The target is DsrE, a sulfurtransferase from Pseudomonadota. Its site combines a hydrophobic patch, the exposed edge of a strand and several arginines, and the binder is a 64-residue miniprotein that meets it with two helices and an N-terminal loop.

Target sequence: MSLCFAILVTGQPYSDQSSQTALDFCKAIIERHHTIYRVFFFNDGVHCANRLITPPQDETSISKQWLTLQGSHNLDMVVCVSSALRRGIIDQKEAERYNLDSHNMSQGFSIGGLGQWVDACINADRIIRFGS

Starting binder sequence: RRRIAVDFEILIEALEEMSREVRERRDPEDRKSLRRLLRWMIREAREAGNEEAVRAIKELLREQ

Modelled complex:
């Protein structure tokens, strides 16, 4: 039986295992032929979208791991706009809007609001949170 | 027929986190979305028979 999942990521990457656990969970349910309605990054989870975080030499960045998964399975990866702006996670459009000289959000992520999380909760079969 | 198959205590922690963030930012659109989410979650908790979750989520709604 195929289930549809809404995934909430709130834990800061590299500070705890919750975002890596979320990645592993997403891979596992896709392997089991389930679907992901949306992955929503909220609060400190928005740091997953920061392409500038540079891990130690032998580790792949969390942002790149999410992008790999997004590219393979067309994931809808949405970053909460309010959480992102407060934490300095900025895409090109928001950088221009706020007259900032740089931006750091990976292109596979999109900006959205809590309304898109509400939408995912209503339309999914399962709601799973990964956070500290 | 859809059910929330997740520990409501863990979901309530997420809702509390969201509630704090929304109160701090004072964005009316976020508040509206959060209130909609809380009302929806109350219905899901009732369908699951989890009265403790219903009471906890109602308290979060009153705080908004």
């Amino acid at each position: 039986m195929s289930l549809c999942f809404a995934i909430l990521v709130t834990g800061q990457p590299y500070s705890d295992q919750s975002s890596q656990t979320a990645l592993d969970f997403c891979k596992a349910i896709i392997e089991r032929h389930h679907t992901i309605y949306r992955v929503f990054f909220f609060n400190d989870g928005v740091h997953c979208a920061n392409r500038l975080i540079t891990p130690p030499q032998d580790e792949t960045s969390i942002s790149k791991q999410w992008l790999t998964l997004q590219g393979s399975h067309n994931l809808d990866m949405v970053v909460c706009v309010s959480s992102a702006l407060r934490r300095g996670i900025i895409d090109q459009k928001e950088a221009e809007r706020y007259n900032l000289d740089s931006h750091n959000m990976s292109q596979g992520f999109s900006i959205g609001g809590l309304g898109q999380w509400v939408d995912a909760c209503i339309n999914a079969d399962r709601i799973i949170r990964f956070g500290s | 027929r859809r059910r929330i198959a997740v520990d409501f205590e863990i979901l309530i922690e997420a809702l509390e986190e969201m509630s704090r963030e929304v109160r701090e930012r004072r964005d009316p659109e976020d508040r509206k979305s959060l209130r909609r989410l809380l009302r929806w979650m109350i219905r899901e908790a009732r369908e699951a028979g989890n009265e403790e979750a219903v009471r906890a989520i109602k308290e979060l709604l009153r705080e908004q």

All structures and outcomes here come from computer prediction, and none has been tested in the lab. Each trial makes substitutions in the best binder so far, the working design, and is compared with it.

Is predicted binding better, worse or the same with R2E? Worse, and the starting binder remains the working design. R2, in the binder's loop, hydrogen bonds to the backbone of target C121, I122 and A124, while the variant has no reliable pose. Arginine can donate hydrogen bonds to backbone carbonyls and glutamate cannot, which may explain the loss.

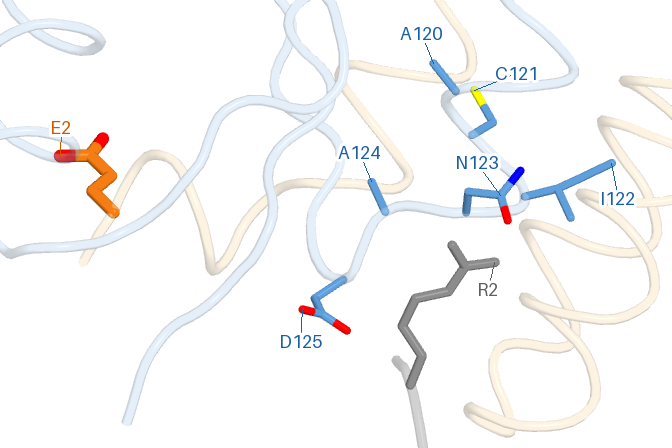
R2E overlaid on the earlier pose near target C121, I122 and A124, with the old side chain gray, the new one orange and target residues blue. In every panel, a dashed line is a polar contact in that particular model; only those that persist from model to model count as bonds in the text.

Does R2M + A14R weaken or strengthen the modelled grip? It weakens it greatly, leaving no trustworthy pose. Methionine cannot make R2's side-chain hydrogen bonds, and A14, on the first helix, lies against target R129, where another arginine would bring bulk and like charge. Either could be responsible.

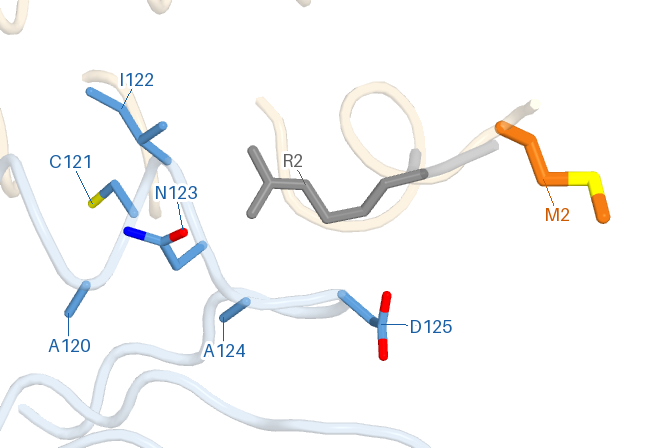
R2M overlaid on the earlier pose beside target C121, I122 and A124.

Would E21A + S33N help or hurt the predicted interaction? It hurts badly, and the binder's placement becomes uncertain. E21, on the first helix, rests against target F42 and N43 and forms salt bridges with R86 and R87, which alanine cannot do. Asparagine may also crowd the spot where S33, on the second helix, meets target L114.

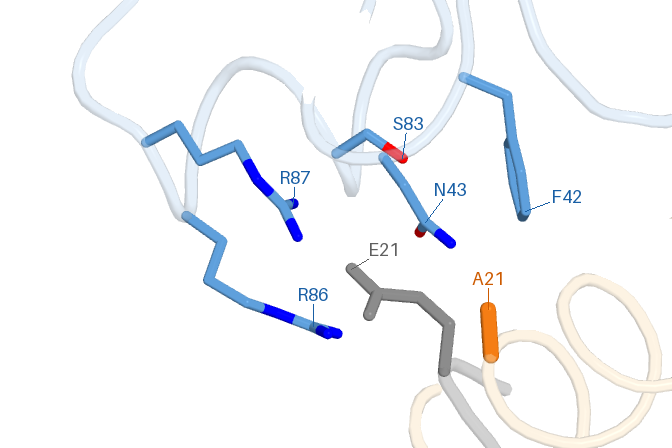
E21A with target F42, N43, R86 and R87.

What is the computed effect of E21N + E24R on binding? Decline. It is a steep one, with no dependable pose. Both binder glutamates pair with target R86, so neutralizing one and reversing the other plausibly turns attraction into repulsion.

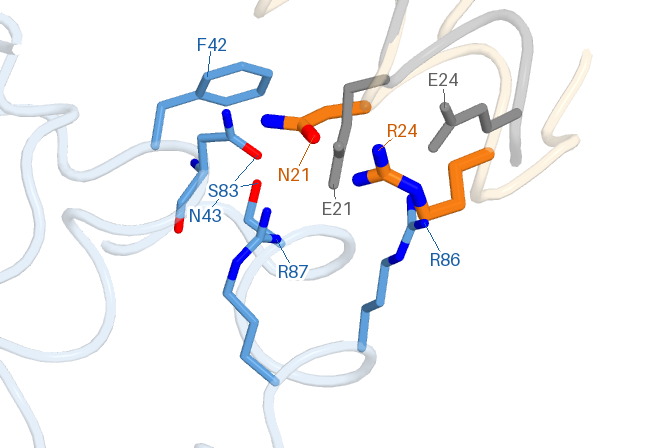
E21N + E24R overlaid on the earlier pose near target R86 and R87.

Might M18A + E21Y be expected to bind more poorly? Yes, much more poorly, and no clear pose emerges. The binder's M18 nestles among target L8, F42, L114 and W117, a hydrophobic hollow that alanine would probably leave unfilled. Tyrosine gives up E21's salt bridges at the same time, so the two costs cannot be separated.

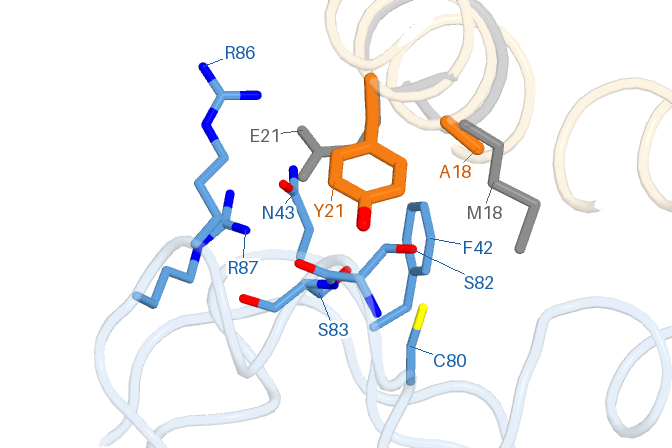
M18A + E21Y overlaid on the earlier pose near target F42, R86 and R87.

Does L11M favor or disfavor binding in the model? It favors it, and the variant becomes the working design. On the first helix, L11 only grazes target I127, whereas methionine settles against it, probably thanks to its longer, more flexible side chain. The binder's E21 also gains a hydrogen bond to target S83.

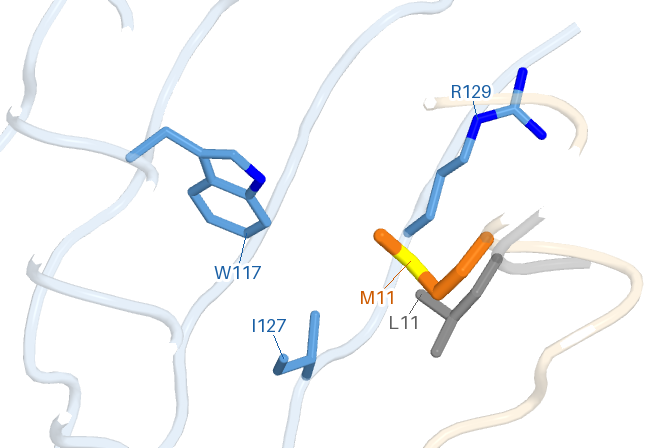
L11M with target W117, I127 and R129.

Does I4Q + E17Q + D30Q leave predicted binding better, worse or unchanged? Far worse, without a credible pose. In the working design, I4 in the loop leans on target D125 and I127, E17 on the first helix pairs with target R129, and D30 on the second hydrogen bonds to target S82. Glutamines replace a hydrophobic side chain and two negative charges at once, so no single culprit stands out.

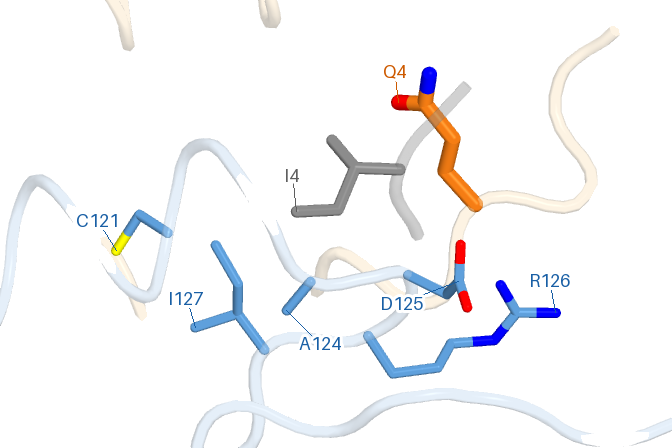
I4Q overlaid on the earlier pose beside target D125, R126 and I127.

Is the computed grip weaker or stronger with R1M + L37Q? Much weaker, and the pose is unresolved. The binder's R1 has no lasting target contact, but L37 on the second helix sits against target C121. A polar amide on that hydrophobic surface seems the likelier problem.

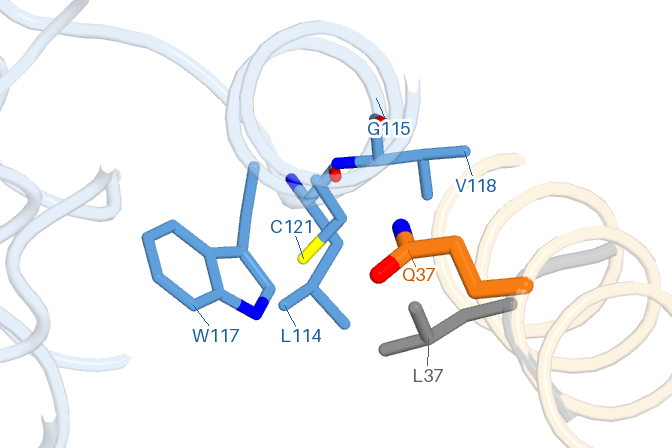
L37Q overlaid on the earlier pose near target W117, V118 and C121.

Would I4E help or hurt the modelled interaction? It hurts. Isoleucine lies against target D125 and I127, while glutamate finds no stable contact, perhaps because its charge suits neither an aspartate nor a hydrophobic neighbor. Elsewhere, binder E17 moves against target N43, and binder S33 loses a hydrogen bond to the backbone of target G115.

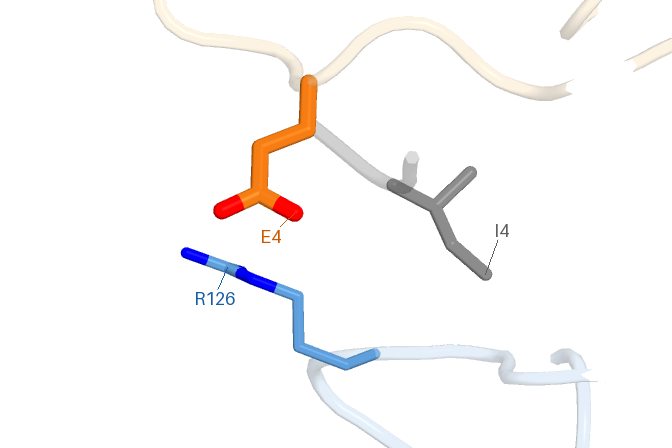
I4E near target R126, with the old binder overlaid on the new pose.

What verdict describes the predicted effect of E21Y + L37K on binding? Decline. The drop is large, and the binder has no convincing placement. Tyrosine cannot keep E21's salt bridges to target R86 and R87, and lysine puts a charge where L37 meets target C121. Both plausibly contribute.

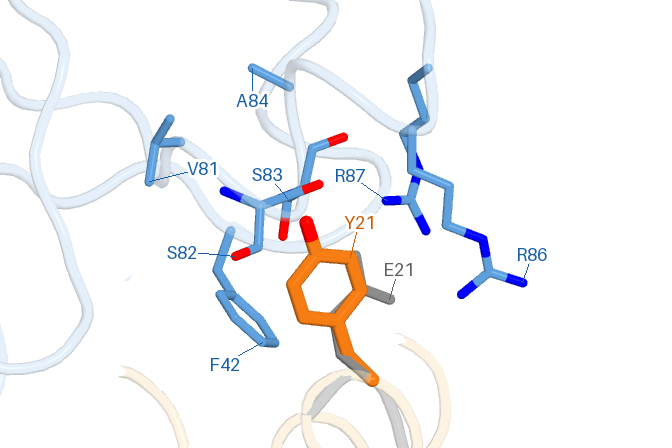
E21Y overlaid on the earlier pose near target F42, S83, R86 and R87.

Should we expect R1S + E13F to bind more poorly? No, predicted binding is similar, and the working design stays as it is. Neither residue at binder position 1 holds on to the target. On the first helix, E13's salt bridge with target R129 gives way to phenylalanine lying against that arginine, and a ring on a guanidinium group may be a fair exchange.

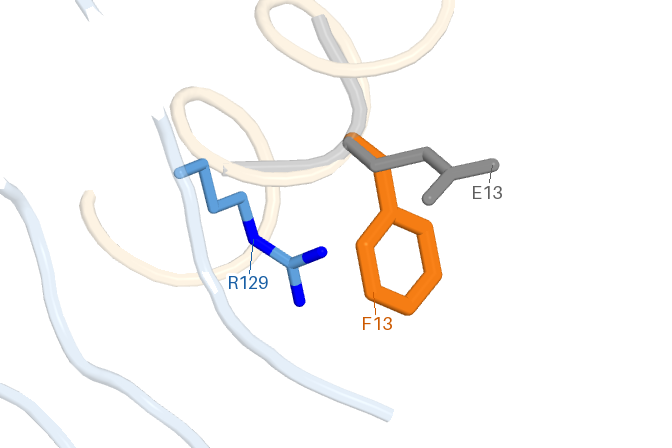
E13F beside target R129.

Is R3H + M41F favorable or unfavorable for computed binding? Strongly favorable, and both substitutions are carried forward. On the second helix, M41 only brushes target I127, while phenylalanine presses against both C121 and I127. Binder position 3 stays marginal, so the ring's fuller cover of the hydrophobic patch is the likelier cause, though it is not tested alone. Binder E21 gains a hydrogen bond to target N43, while M11 loses its packing on target I127 and S33 its bond to target G115.

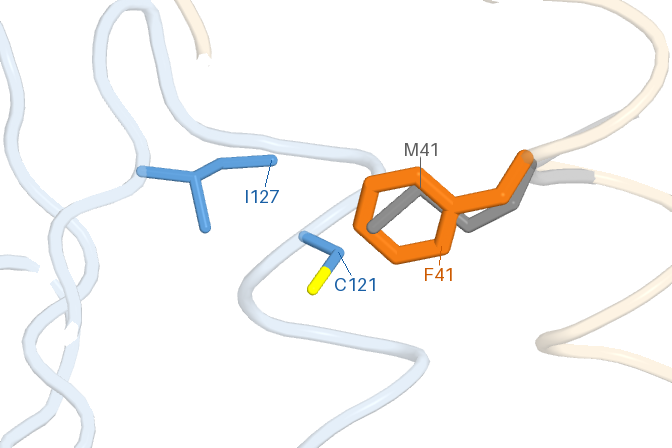
M41F with target C121 and I127.

Is R2K + I4E predicted to bind better, worse or the same? Worse. The binder's R2 by now only skims the target, and lysine makes hydrogen bonds to the backbone of target I122 and A124. But glutamate gives up I4's contact with target I127, binder A5 loses its backbone hydrogen bonds to target D125 and I127, and binder E21 loses its bond to target N43. Since I4E also hurts alone, it is the main suspect.

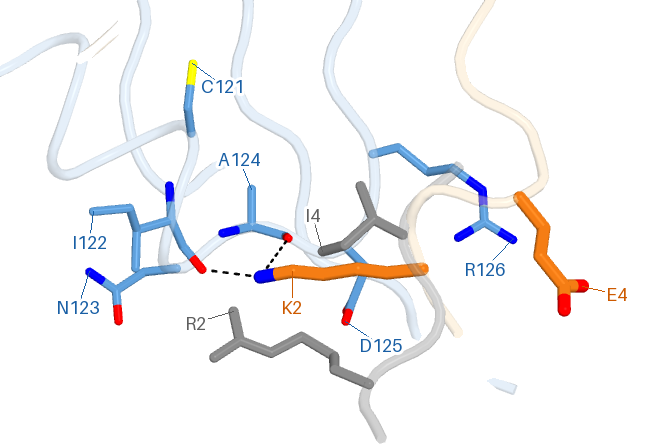
R2K + I4E near target I122, A124 and D125, with the old binder overlaid on the new pose.

Does R2K + E24A + R25S loosen or tighten the predicted grip? It tightens it, and this becomes the working design. Lysine replaces R2's glancing contact with a salt bridge to target D125. On the first helix, alanine gives up E24's salt bridge to target R86, and serine gives up R25's packing on target S82 but removes a positive charge from an arginine-rich area.

Elsewhere, binder M11 returns to target I127 and binder E17 hydrogen bonds to target T10, while the binder loses the bonds from A5 to target I127, E13 to target R129 and E21 to target N43. With so much shifting, no one substitution can take the credit.

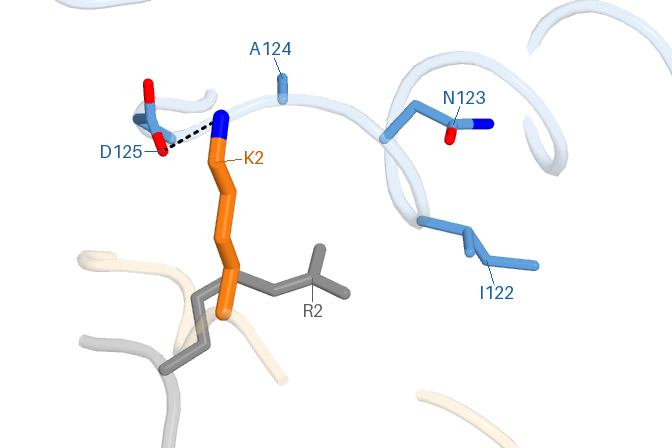
R2K beside target I122, A124 and D125.

Would A5G + E17L help or hurt the computed interaction? It helps, and both are kept. Binder A5 bonds backbone to backbone with target D125, and glycine extends that pairing to I127, perhaps because it lets the loop fit the strand edge more easily. Leucine trades E17's hydrogen bond to target T10 and salt bridge to R129 for packing on T10 and N43. Binder I4 and V6 gain contacts with target D125 and I127 respectively, and E21 regains its bond to target N43, although M11 slips off target I127.

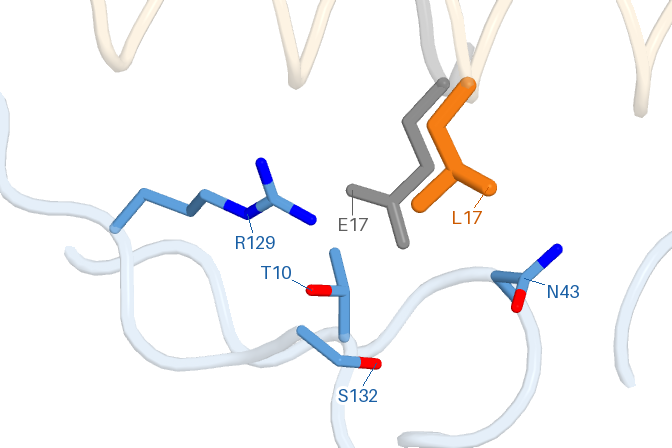
E17L with target T10, N43 and R129.

What effect does S33A have on predicted binding? None. The difference is negligible, so serine stays. Alanine keeps the contact with target L114 but cannot make S33's hydrogen bond to the backbone of target G115, which suggests that bond is worth little.

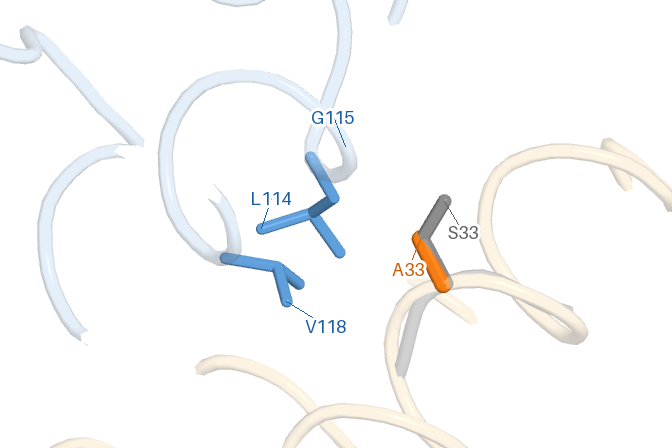
S33A with target L114, G115 and V118.

Might R1S + I10N be expected to bind more poorly? Yes, far more poorly, and in a different pose. On the first helix, I10 rests on target R129, whereas asparagine ends up against target I127, hydrogen bonding to the backbone of C121 and A124. The binder's R1 has only a faint contact to lose, and R1S was tolerated alongside E13F, so losing the isoleucine is the more probable cause.

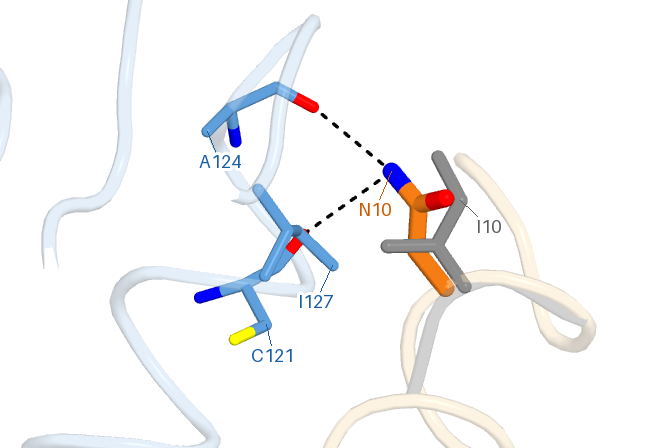
I10N near target C121, A124 and I127, with the old binder overlaid on the new pose.

Does L17E + R20E favor or disfavor modelled binding? It does neither, and the working design is retained. Glutamate swaps L17's packing on target T10 for a hydrogen bond to N43 and a salt bridge with R129, while binder E21 loses its own bond to N43 and its packing on S83. Binder position 20 makes no steady contact either way. Position 17 thus seems able to work through either packing or charge.

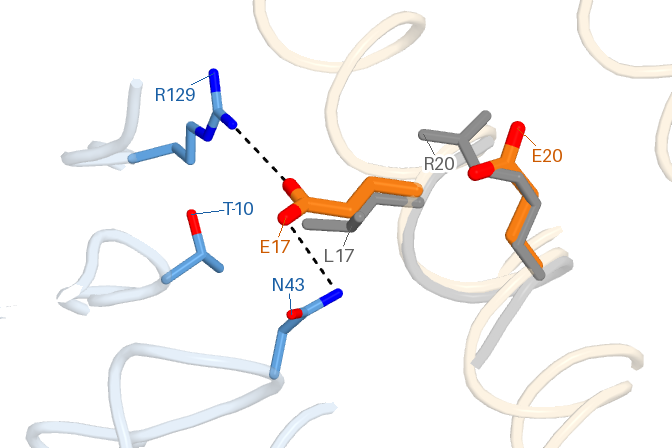
L17E + R20E with target T10, N43 and R129.

The best design overall is the one reached with A5G + E17L, which differs from the start by R2K + R3H + A5G + L11M + E17L + E24A + R25S + M41F. It is predicted to bind far better than the starting binder, with a confidently modelled interface.

Final binder sequence: RKHIGVDFEIMIEALELMSREVRASRDPEDRKSLRRLLRWFIREAREAGNEEAVRAIKELLREQ

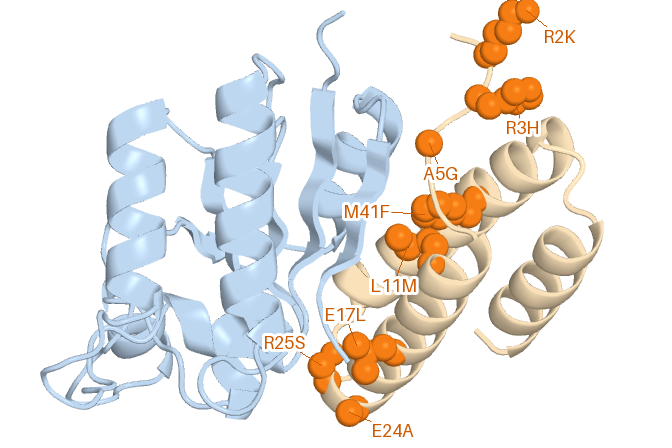
The final complex, with the target pale blue, the binder pale orange and side chains that differ from the start as orange spheres.

So what does DsrE want from a binder? The predictions favor large hydrophobic side chains over its nonpolar patch: binder M18 among target L8, F42, L114 and W117, with binder L37, W40 and F41 covering the surface around target C121. They also favor an acid at binder position 21, facing target R86 and R87. Every variant that replaces it fares much worse, though each carries another substitution too.

Along the target's strand edge, the favored loop has a hydrophobic I4 and V6, with G5 pairing its backbone to target D125 and I127, and lysine or arginine at position 2. Binder I10 and a small A14 rest on target R129, and D30 hydrogen bonds to target S82. There appears to be more freedom at binder positions 1, 13, 17, 20 and 33, and the salt bridge from position 24 seems dispensable.

The predictions argue most directly against glutamate at binder positions 2 and 4. On the evidence of combined substitutions, they also discourage polar or charged residues at 10 and 37, shrinking M18, and placing arginine at 14 or 24, opposite the target's own arginines.